# Side-chain replacements in a minibinder against a HEAT repeat protein

The target was a HEAT repeat domain-containing protein from a Dehalococcoidia bacterium.

Target sequence: MKDIAELTKQLGEKDSGMRRSAAELLGSTADETVIDALIPVLKDENRFVRQEAVLALKKIGGSRAAEHLTQALNTEKNEFVRDFIKMALERLQSKESASS

Starting binder sequence: SEIERLEREARRLLAEVKRIARRIEREQGVPLLDYGAETEEEIDDMLMEAKRKLMELLDEVEETDPEAAAEIRRLMRTIRQAYDVLHRTHRLQ

Here is the predicted structure of the unmutated complex.
Amino acid sequence: MKDIAELTKQLGEKDSGMRRSAAELLGSTADETVIDALIPVLKDENRFVRQEAVLALKKIGGSRAAEHLTQALNTEKNEFVRDFIKMALERLQSKESASS
Amino acid sequence: SEIERLEREARRLLAEVKRIARRIEREQGVPLLDYGAETEEEIDDMLMEAKRKLMELLDEVEETDPEAAAEIRRLMRTIRQAYDVLHRTHRLQ
């Protein structure tokens, strides 16, 4: 399995399938250190890559993930991606109340 | 109790999600759900991942198969309802 540094480099690949796979695997680490790498992916040209970044940030969790998802909602135009961000935020805010 | 009612509602909605999903999986030939999801976190992830896959599938069929598109949209709405009930249960705990 690729490590975090290799997956972060993969986020820059020209093939959107490669970028989606990297975002998915980074989210599965449940490691807050990857949040910074996923932030620019929220602005990926491909809406399905953006959706994968939202899911990854939701899996990682934490207030930093929630803050960046809130900011992404301000710029995201696709209705389905917007709803996906709202779902992630609802879950993250609920988990924050129940402690880590 | 209120929590028990919401848990029953969530189970009904999840069963409906599974029924519609199985039909779409058969008709479209694509997997949609992780039927092995059991924990709250696993179910939450399953619902969001299914919605992600459904958005992709909808994009592929919307202009060529309006009946499939309608069914996909119905599943997306049912997933959202299940997600909302599960979220309400967490707030009450």

All structures and binding effects described here were predicted by computation, and none was measured.

## Helix 3 and the surface around target M87

D84L, in helix 3 of the binder, was predicted to be neutral relative to the starting design. The aspartate had lain close to the like-charged target E90, whereas the leucine packed against that residue. Binder E40 and Y83 gained contacts with target R91, and binder M55 with target F48. However, binder R80 lost its salt bridge to target E90, and binder M48 lost contact with target A88. These losses may have offset any relief of charge repulsion. The starting design remained the template, meaning the best design so far, from which each variant was made and against which it was judged.

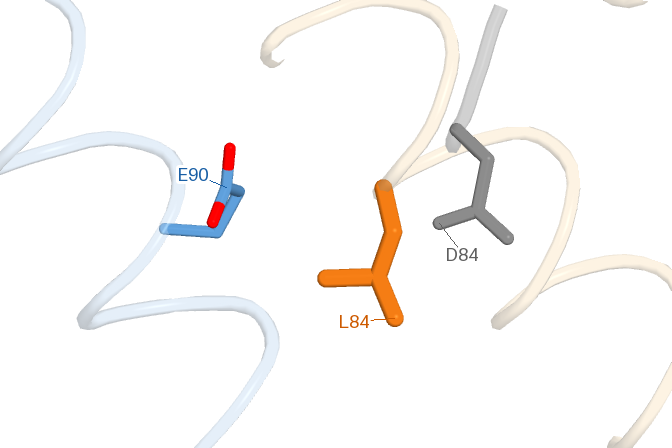
D84L beside target E90, with the old side chain in gray, the new one in orange and target residues in blue. In every panel, a dashed line is a polar contact in that particular model; the description keeps to bonds found in a majority of the models.

Y83V decreased predicted affinity and was not kept. The binder's tyrosine had both packed against target M87 and formed a hydrogen bond to its backbone. Valine preserved the packing, but it is shorter and has no hydroxyl, and the hydrogen bond disappeared. Nonpolar contact alone therefore seemed insufficient at this position.

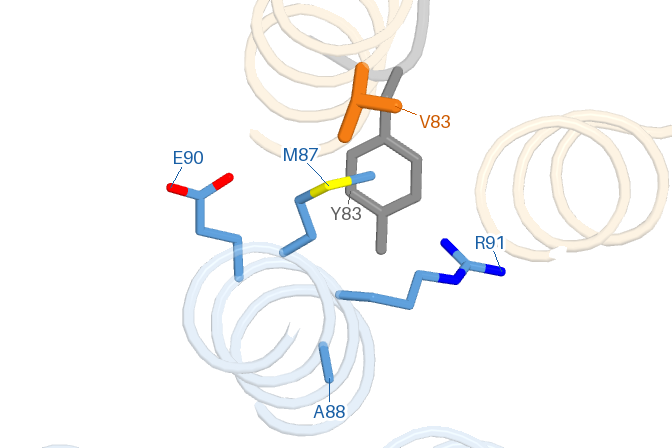
Y83V with target M87, A88, E90 and R91.

R80H was predicted to be deleterious, and the template was unchanged. In helix 3, the arginine had lain against target D83 and M87 and formed salt bridges with target D83 and E90. The variant could not be placed reliably on the target, so the contacts of the histidine were unknown. Being shorter and mostly uncharged at neutral pH, histidine was probably a poor partner for this acidic patch.

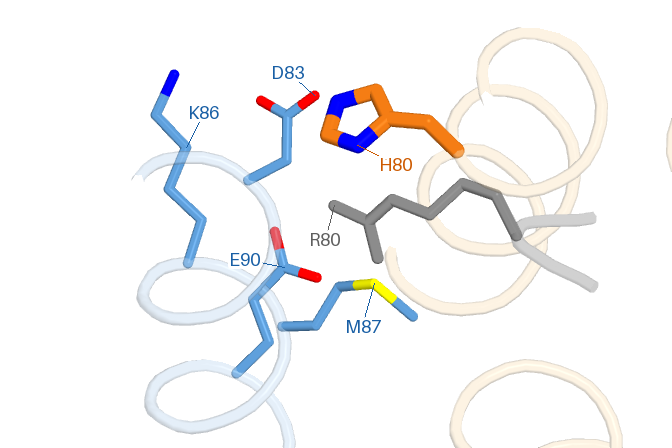
R80H with target D83, K86, M87 and E90.

With M76V+R80K, predicted affinity fell sharply, and neither replacement was retained. Binder M76 had packed on target F80, one turn along helix 3 from the arginine and its salt bridges. No dependable model of the complex emerged. Lysine keeps the positive charge but lacks arginine's broad hydrogen-bonding group, while valine has less reach than methionine and is less suited to a helix. Either could have been responsible.

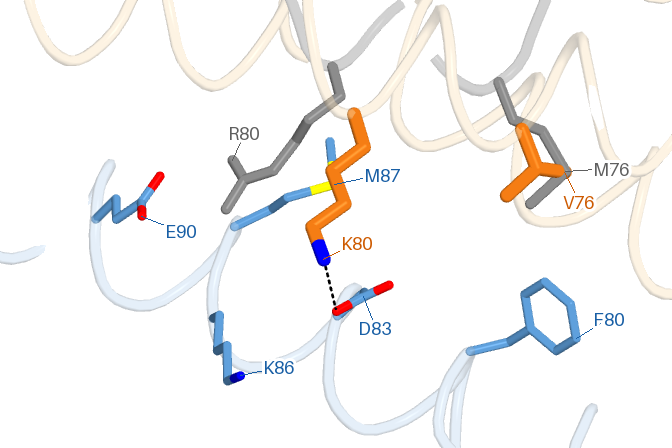
M76V+R80K with target F80, D83, K86, M87 and E90.

## Helix 2 and its charged and aromatic partners

D44S+D59E increased predicted affinity and became the template. At binder position 44, serine kept the aspartate's packing against target R91 and added a hydrogen bond to target K58. Farther along helix 2, glutamate at position 59 maintained both the salt bridge to target R47 and the packing on target F48. Binder E41 also gained a salt bridge to target K58, while binder M76 lost contact with target F80. The new bonds to the lysine may have helped, as may glutamate's greater reach and helix propensity, but the contributions of the two replacements were not separated.

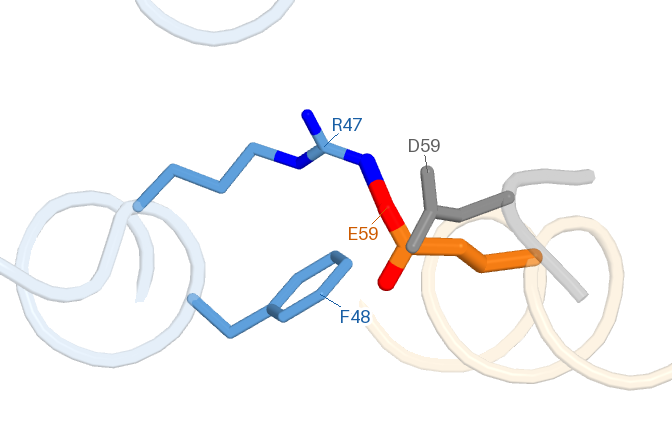
The D59E replacement of D44S+D59E, with target R47 and F48.

E49Y+E56Y was predicted to be strongly deleterious and was discarded. In helix 2 of the template, E49 had packed against target L55 and paired with target K59, and E56 had rested on target F48. The arrangement of the variant on the target was uncertain. Tyrosine can pack against leucine or phenylalanine, but these replacements removed negative charge and added bulk, and this variant could not show which site was sensitive.

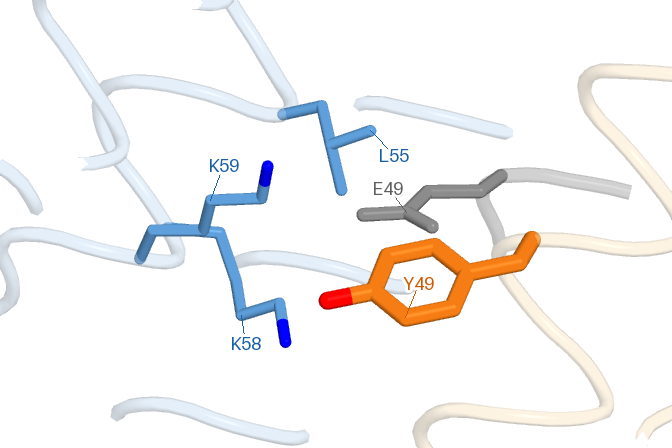
The E49Y replacement of E49Y+E56Y, with target L55, K58 and K59.

M55A raised predicted affinity and was carried into the template. The methionine, in helix 2, had packed on target F80, whereas the alanine touched target F48 instead. A gain on shortening the side chain suggested that methionine was bulkier than this site needed. A small residue may have let the helix settle more comfortably against the target's aromatic rings.

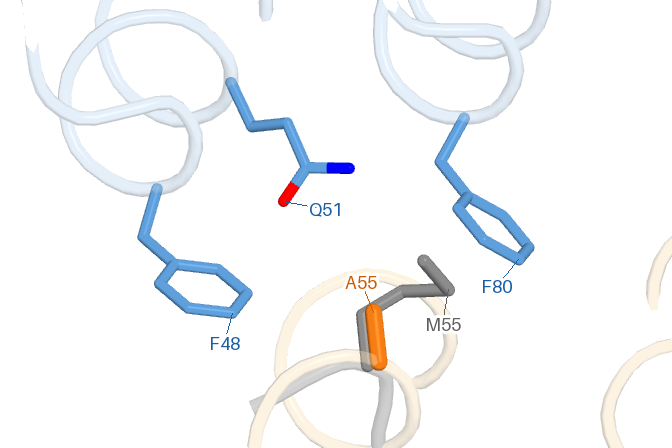
M55A with target F48, Q51 and F80.

For R52P+A55G, the predicted result was a large decrease in affinity, so the template stood. Binder R52, in helix 2, had formed a salt bridge with target E52 and packed against target Q51, E52 and F84, although it lay near the positively charged target R20. Proline kept only the contacts with target Q51 and F84. The glycine lost alanine's packing on target F48 and merely grazed target R47. Both new residues can destabilize a helix, and their effects could not be told apart here.

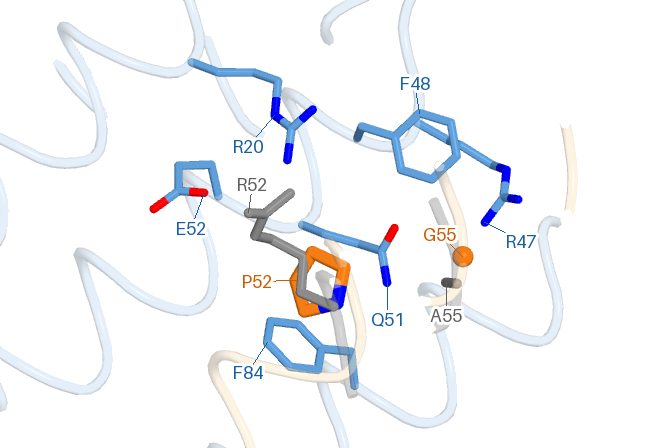
R52P+A55G with target R20, R47, F48, Q51, E52 and F84.

R52P alone also lowered predicted affinity greatly and was rejected. Of the arginine's contacts, only the packing on target F84 survived. This replacement was thus sufficient for a loss like that of the preceding variant. Proline cannot pair with target E52 and lacks the backbone hydrogen needed within a helix, and both effects plausibly outweighed the removal of a positive charge near target R20.

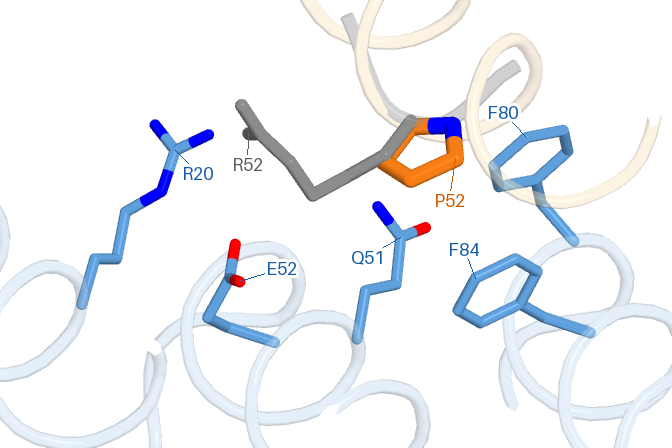
R52P with target R20, Q51, E52, F80 and F84.

K51A was predicted to be highly deleterious and was not adopted. This helix 2 lysine had formed a salt bridge with target D83 and packed against target M87. Alanine made neither contact and touched target F84 instead. The position appeared to need both features of lysine: a hydrocarbon stem to lie along the methionine and a charged tip to reach the aspartate.

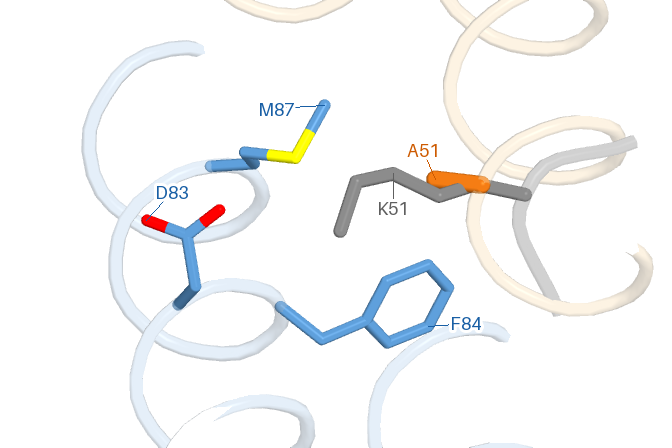
K51A with target D83, F84 and M87.

## Helices 2 and 3 opposite target F80, M87 and R91

E40D+M76A caused a large drop in predicted affinity and was set aside. In the template, E40 of helix 2 had formed a salt bridge with target R91, but the shorter aspartate held no stable contact. Binder M76 was again packing on target F80 in this template, and alanine did so too. Elsewhere, binder S44 and D45 formed new polar contacts with target R91, and binder K51 met target F80. Meanwhile, binder E41 lost its salt bridge to target K58, and binder E49 lost both target L55 and K59. The pattern suggested a shift of helix 2 that could not be assigned to either replacement.

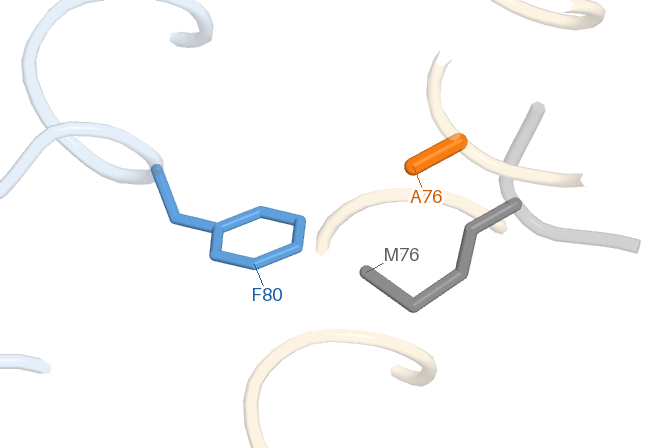
The M76A replacement of E40D+M76A, with target F80.

E40D+M48F likewise produced a steep decrease in predicted affinity, leaving the template in place. The aspartate again failed to hold target R91. Binder M48, in helix 2, had nestled among target L55, K58, F84, M87 and A88, and the more rigid phenylalanine kept all of these except A88. New contacts joined binder K51 to target F84, binder L58 to target F80 and binder H87 to target S94, but binder E41 and E49 lost the same contacts as before. The recurring losses pointed toward the shared E40D, although it was never examined alone.

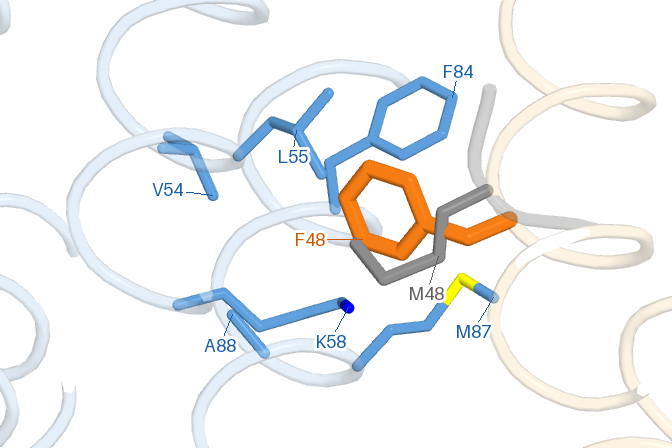
The M48F replacement of E40D+M48F, with target V54, L55, K58, F84, M87 and A88.

K51N+Y83I was predicted to be severely deleterious and was dropped. Both original residues had packed on target M87, with the lysine also bonding to target D83 and the tyrosine to the methionine's backbone. The modelling did not settle on a bound position. Asparagine is short and uncharged, and isoleucine has no hydroxyl, so the result agreed with those for K51A and Y83V without showing which replacement mattered more.

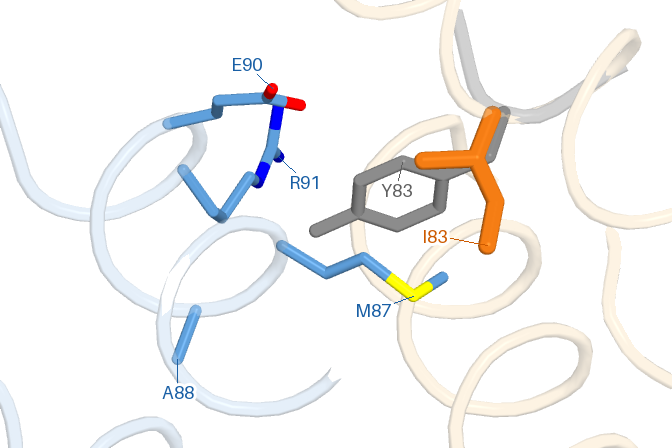
The Y83I replacement of K51N+Y83I, laid onto the template's pose, with target M87, A88, E90 and R91.

R80Y+Y83F, both in helix 3, reduced predicted affinity substantially and was not carried forward. No trustworthy complex was obtained. Tyrosine at binder position 80 could not reproduce arginine's salt bridge to target D83, and phenylalanine at position 83 lacked the hydroxyl for bonding to the backbone of target M87. Aromatic surface apparently could not substitute for these polar contacts, though neither replacement was isolated.

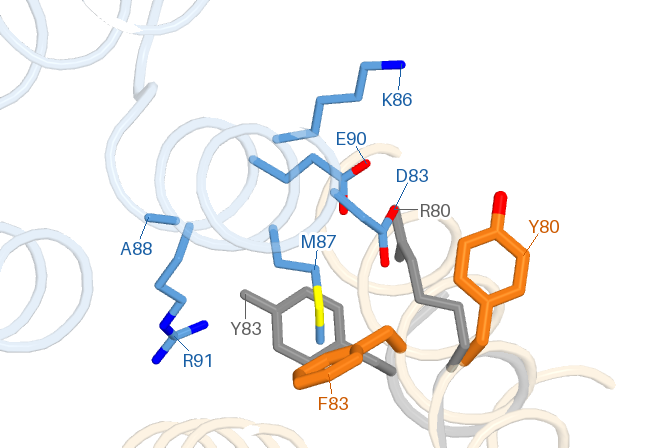
R80Y+Y83F, laid onto the template's pose, with target D83, K86, M87, A88, E90 and R91.

## The target-facing side of helix 2

E49Y by itself markedly decreased predicted affinity and was not retained. The glutamate had packed on target L55 and formed a salt bridge with target K59, while the tyrosine variant had no well-defined position on the target. Loss of the charge pair, crowding by the ring, or both could explain this. E49Y was therefore enough to account for the outcome of E49Y+E56Y, and the effect of E56Y remained unknown.

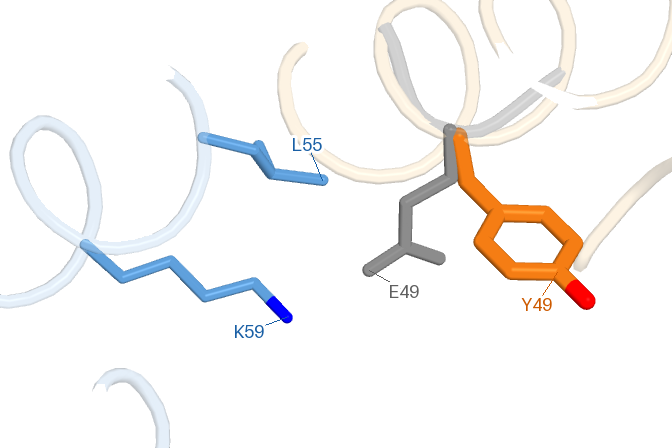
E49Y, laid onto the template's pose, with target L55 and K59.

M48Q was predicted to be strongly deleterious, and methionine was kept. The variant yielded no reliable binding geometry. Glutamine is close to methionine in length and flexibility, but it would put a polar amide in the largely nonpolar pocket formed by target L55, F84, M87, A88 and the stem of K58. The likely cost of burying that amide suggested that hydrophobicity mattered here.

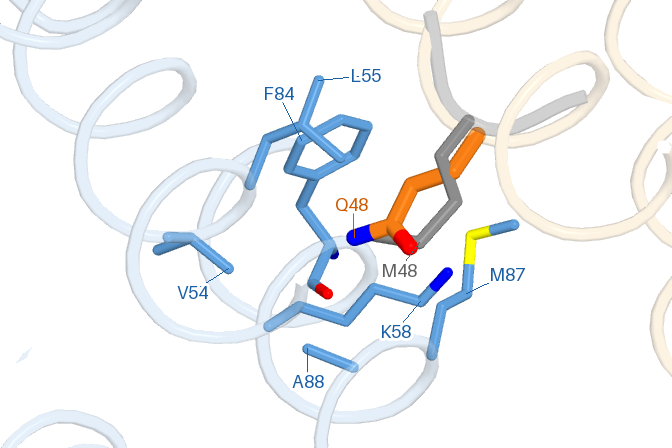
M48Q, laid onto the template's pose, with target V54, L55, K58, F84, M87 and A88.

A55G on its own was predicted to be beneficial and became the template. Alanine had packed on target F48, whereas glycine only brushed target R47 and F48. The contacts did not explain the gain, and glycine usually costs helix stability. The progression from methionine to alanine to glycine nevertheless suggested that leaving room mattered more here than direct packing. It also supported proline as the source of the loss in R52P+A55G.

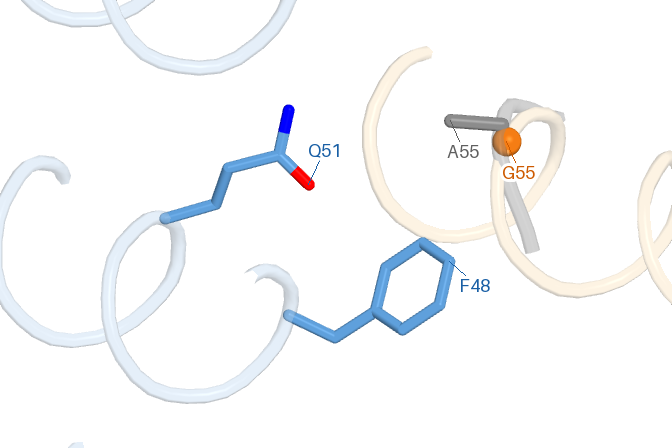
A55G with target F48 and Q51.

E59R led to a large decrease in predicted affinity and was rejected. The binder's glutamate had paired with target R47 and packed on target F48, as had the original aspartate. With arginine, the binder could not be positioned with confidence. The charge reversal probably turned an attraction to target R47 into repulsion.

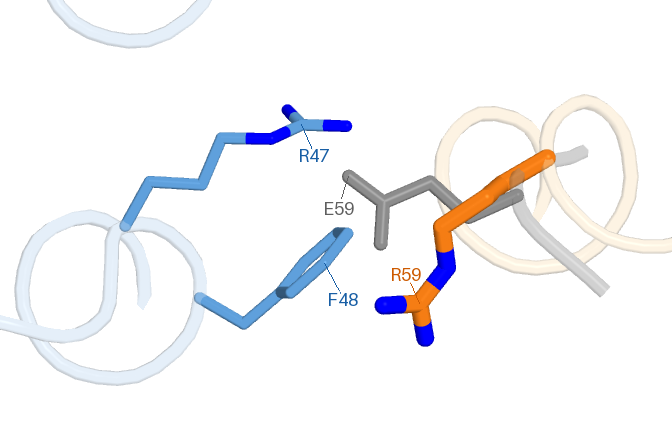
E59R, laid out with target R47 and F48.

## The interface as a whole

The best design carried D44S+M55G+D59E. Its predicted affinity was much higher than that of the starting design, and its interface was modelled with confidence.

Final binder sequence: SEIERLEREARRLLAEVKRIARRIEREQGVPLLDYGAETEEEISDMLMEAKRKLGELLEEVEETDPEAAAEIRRLMRTIRQAYDVLHRTHRLQ

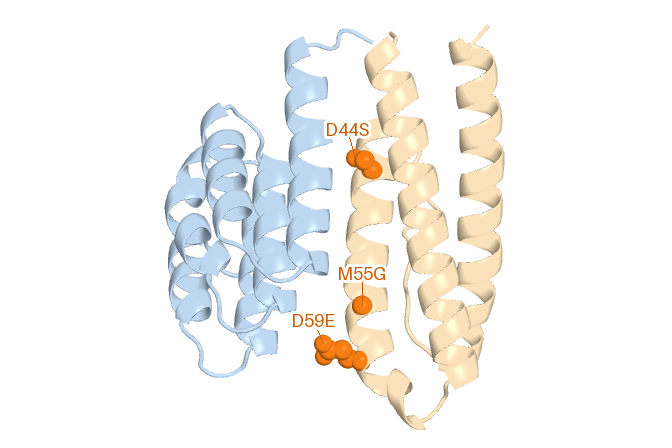
The final complex, with the target in pale blue, the binder in pale orange and side chains that differ from the start as orange spheres.

The predictions favored a hydrophobic center surrounded by matched charges. At the center, binder M48 suited the pocket around target L55, F84 and M87, and Y83 combined packing on target M87 with a backbone hydrogen bond. Long basic side chains were preferred at binder positions 51 and 80, facing target D83, and at 52, facing target E52. Acidic side chains were preferred at binder positions 49 and 59, opposite target K59 and R47. Binder E41, S44 and D45 engaged target K58, although S44 was evaluated only together with E59. Binder position 55, beside target F48, did best with minimal bulk.

The predictions argued against a polar amide at binder position 48, tyrosine at 49, proline at 52, a positive charge at 59, and shortening the side chains at 51, 80 or 83. Shortening binder E40 or M76 was disfavored only in combinations, and removing the like charge at binder position 84 with leucine brought no predicted gain.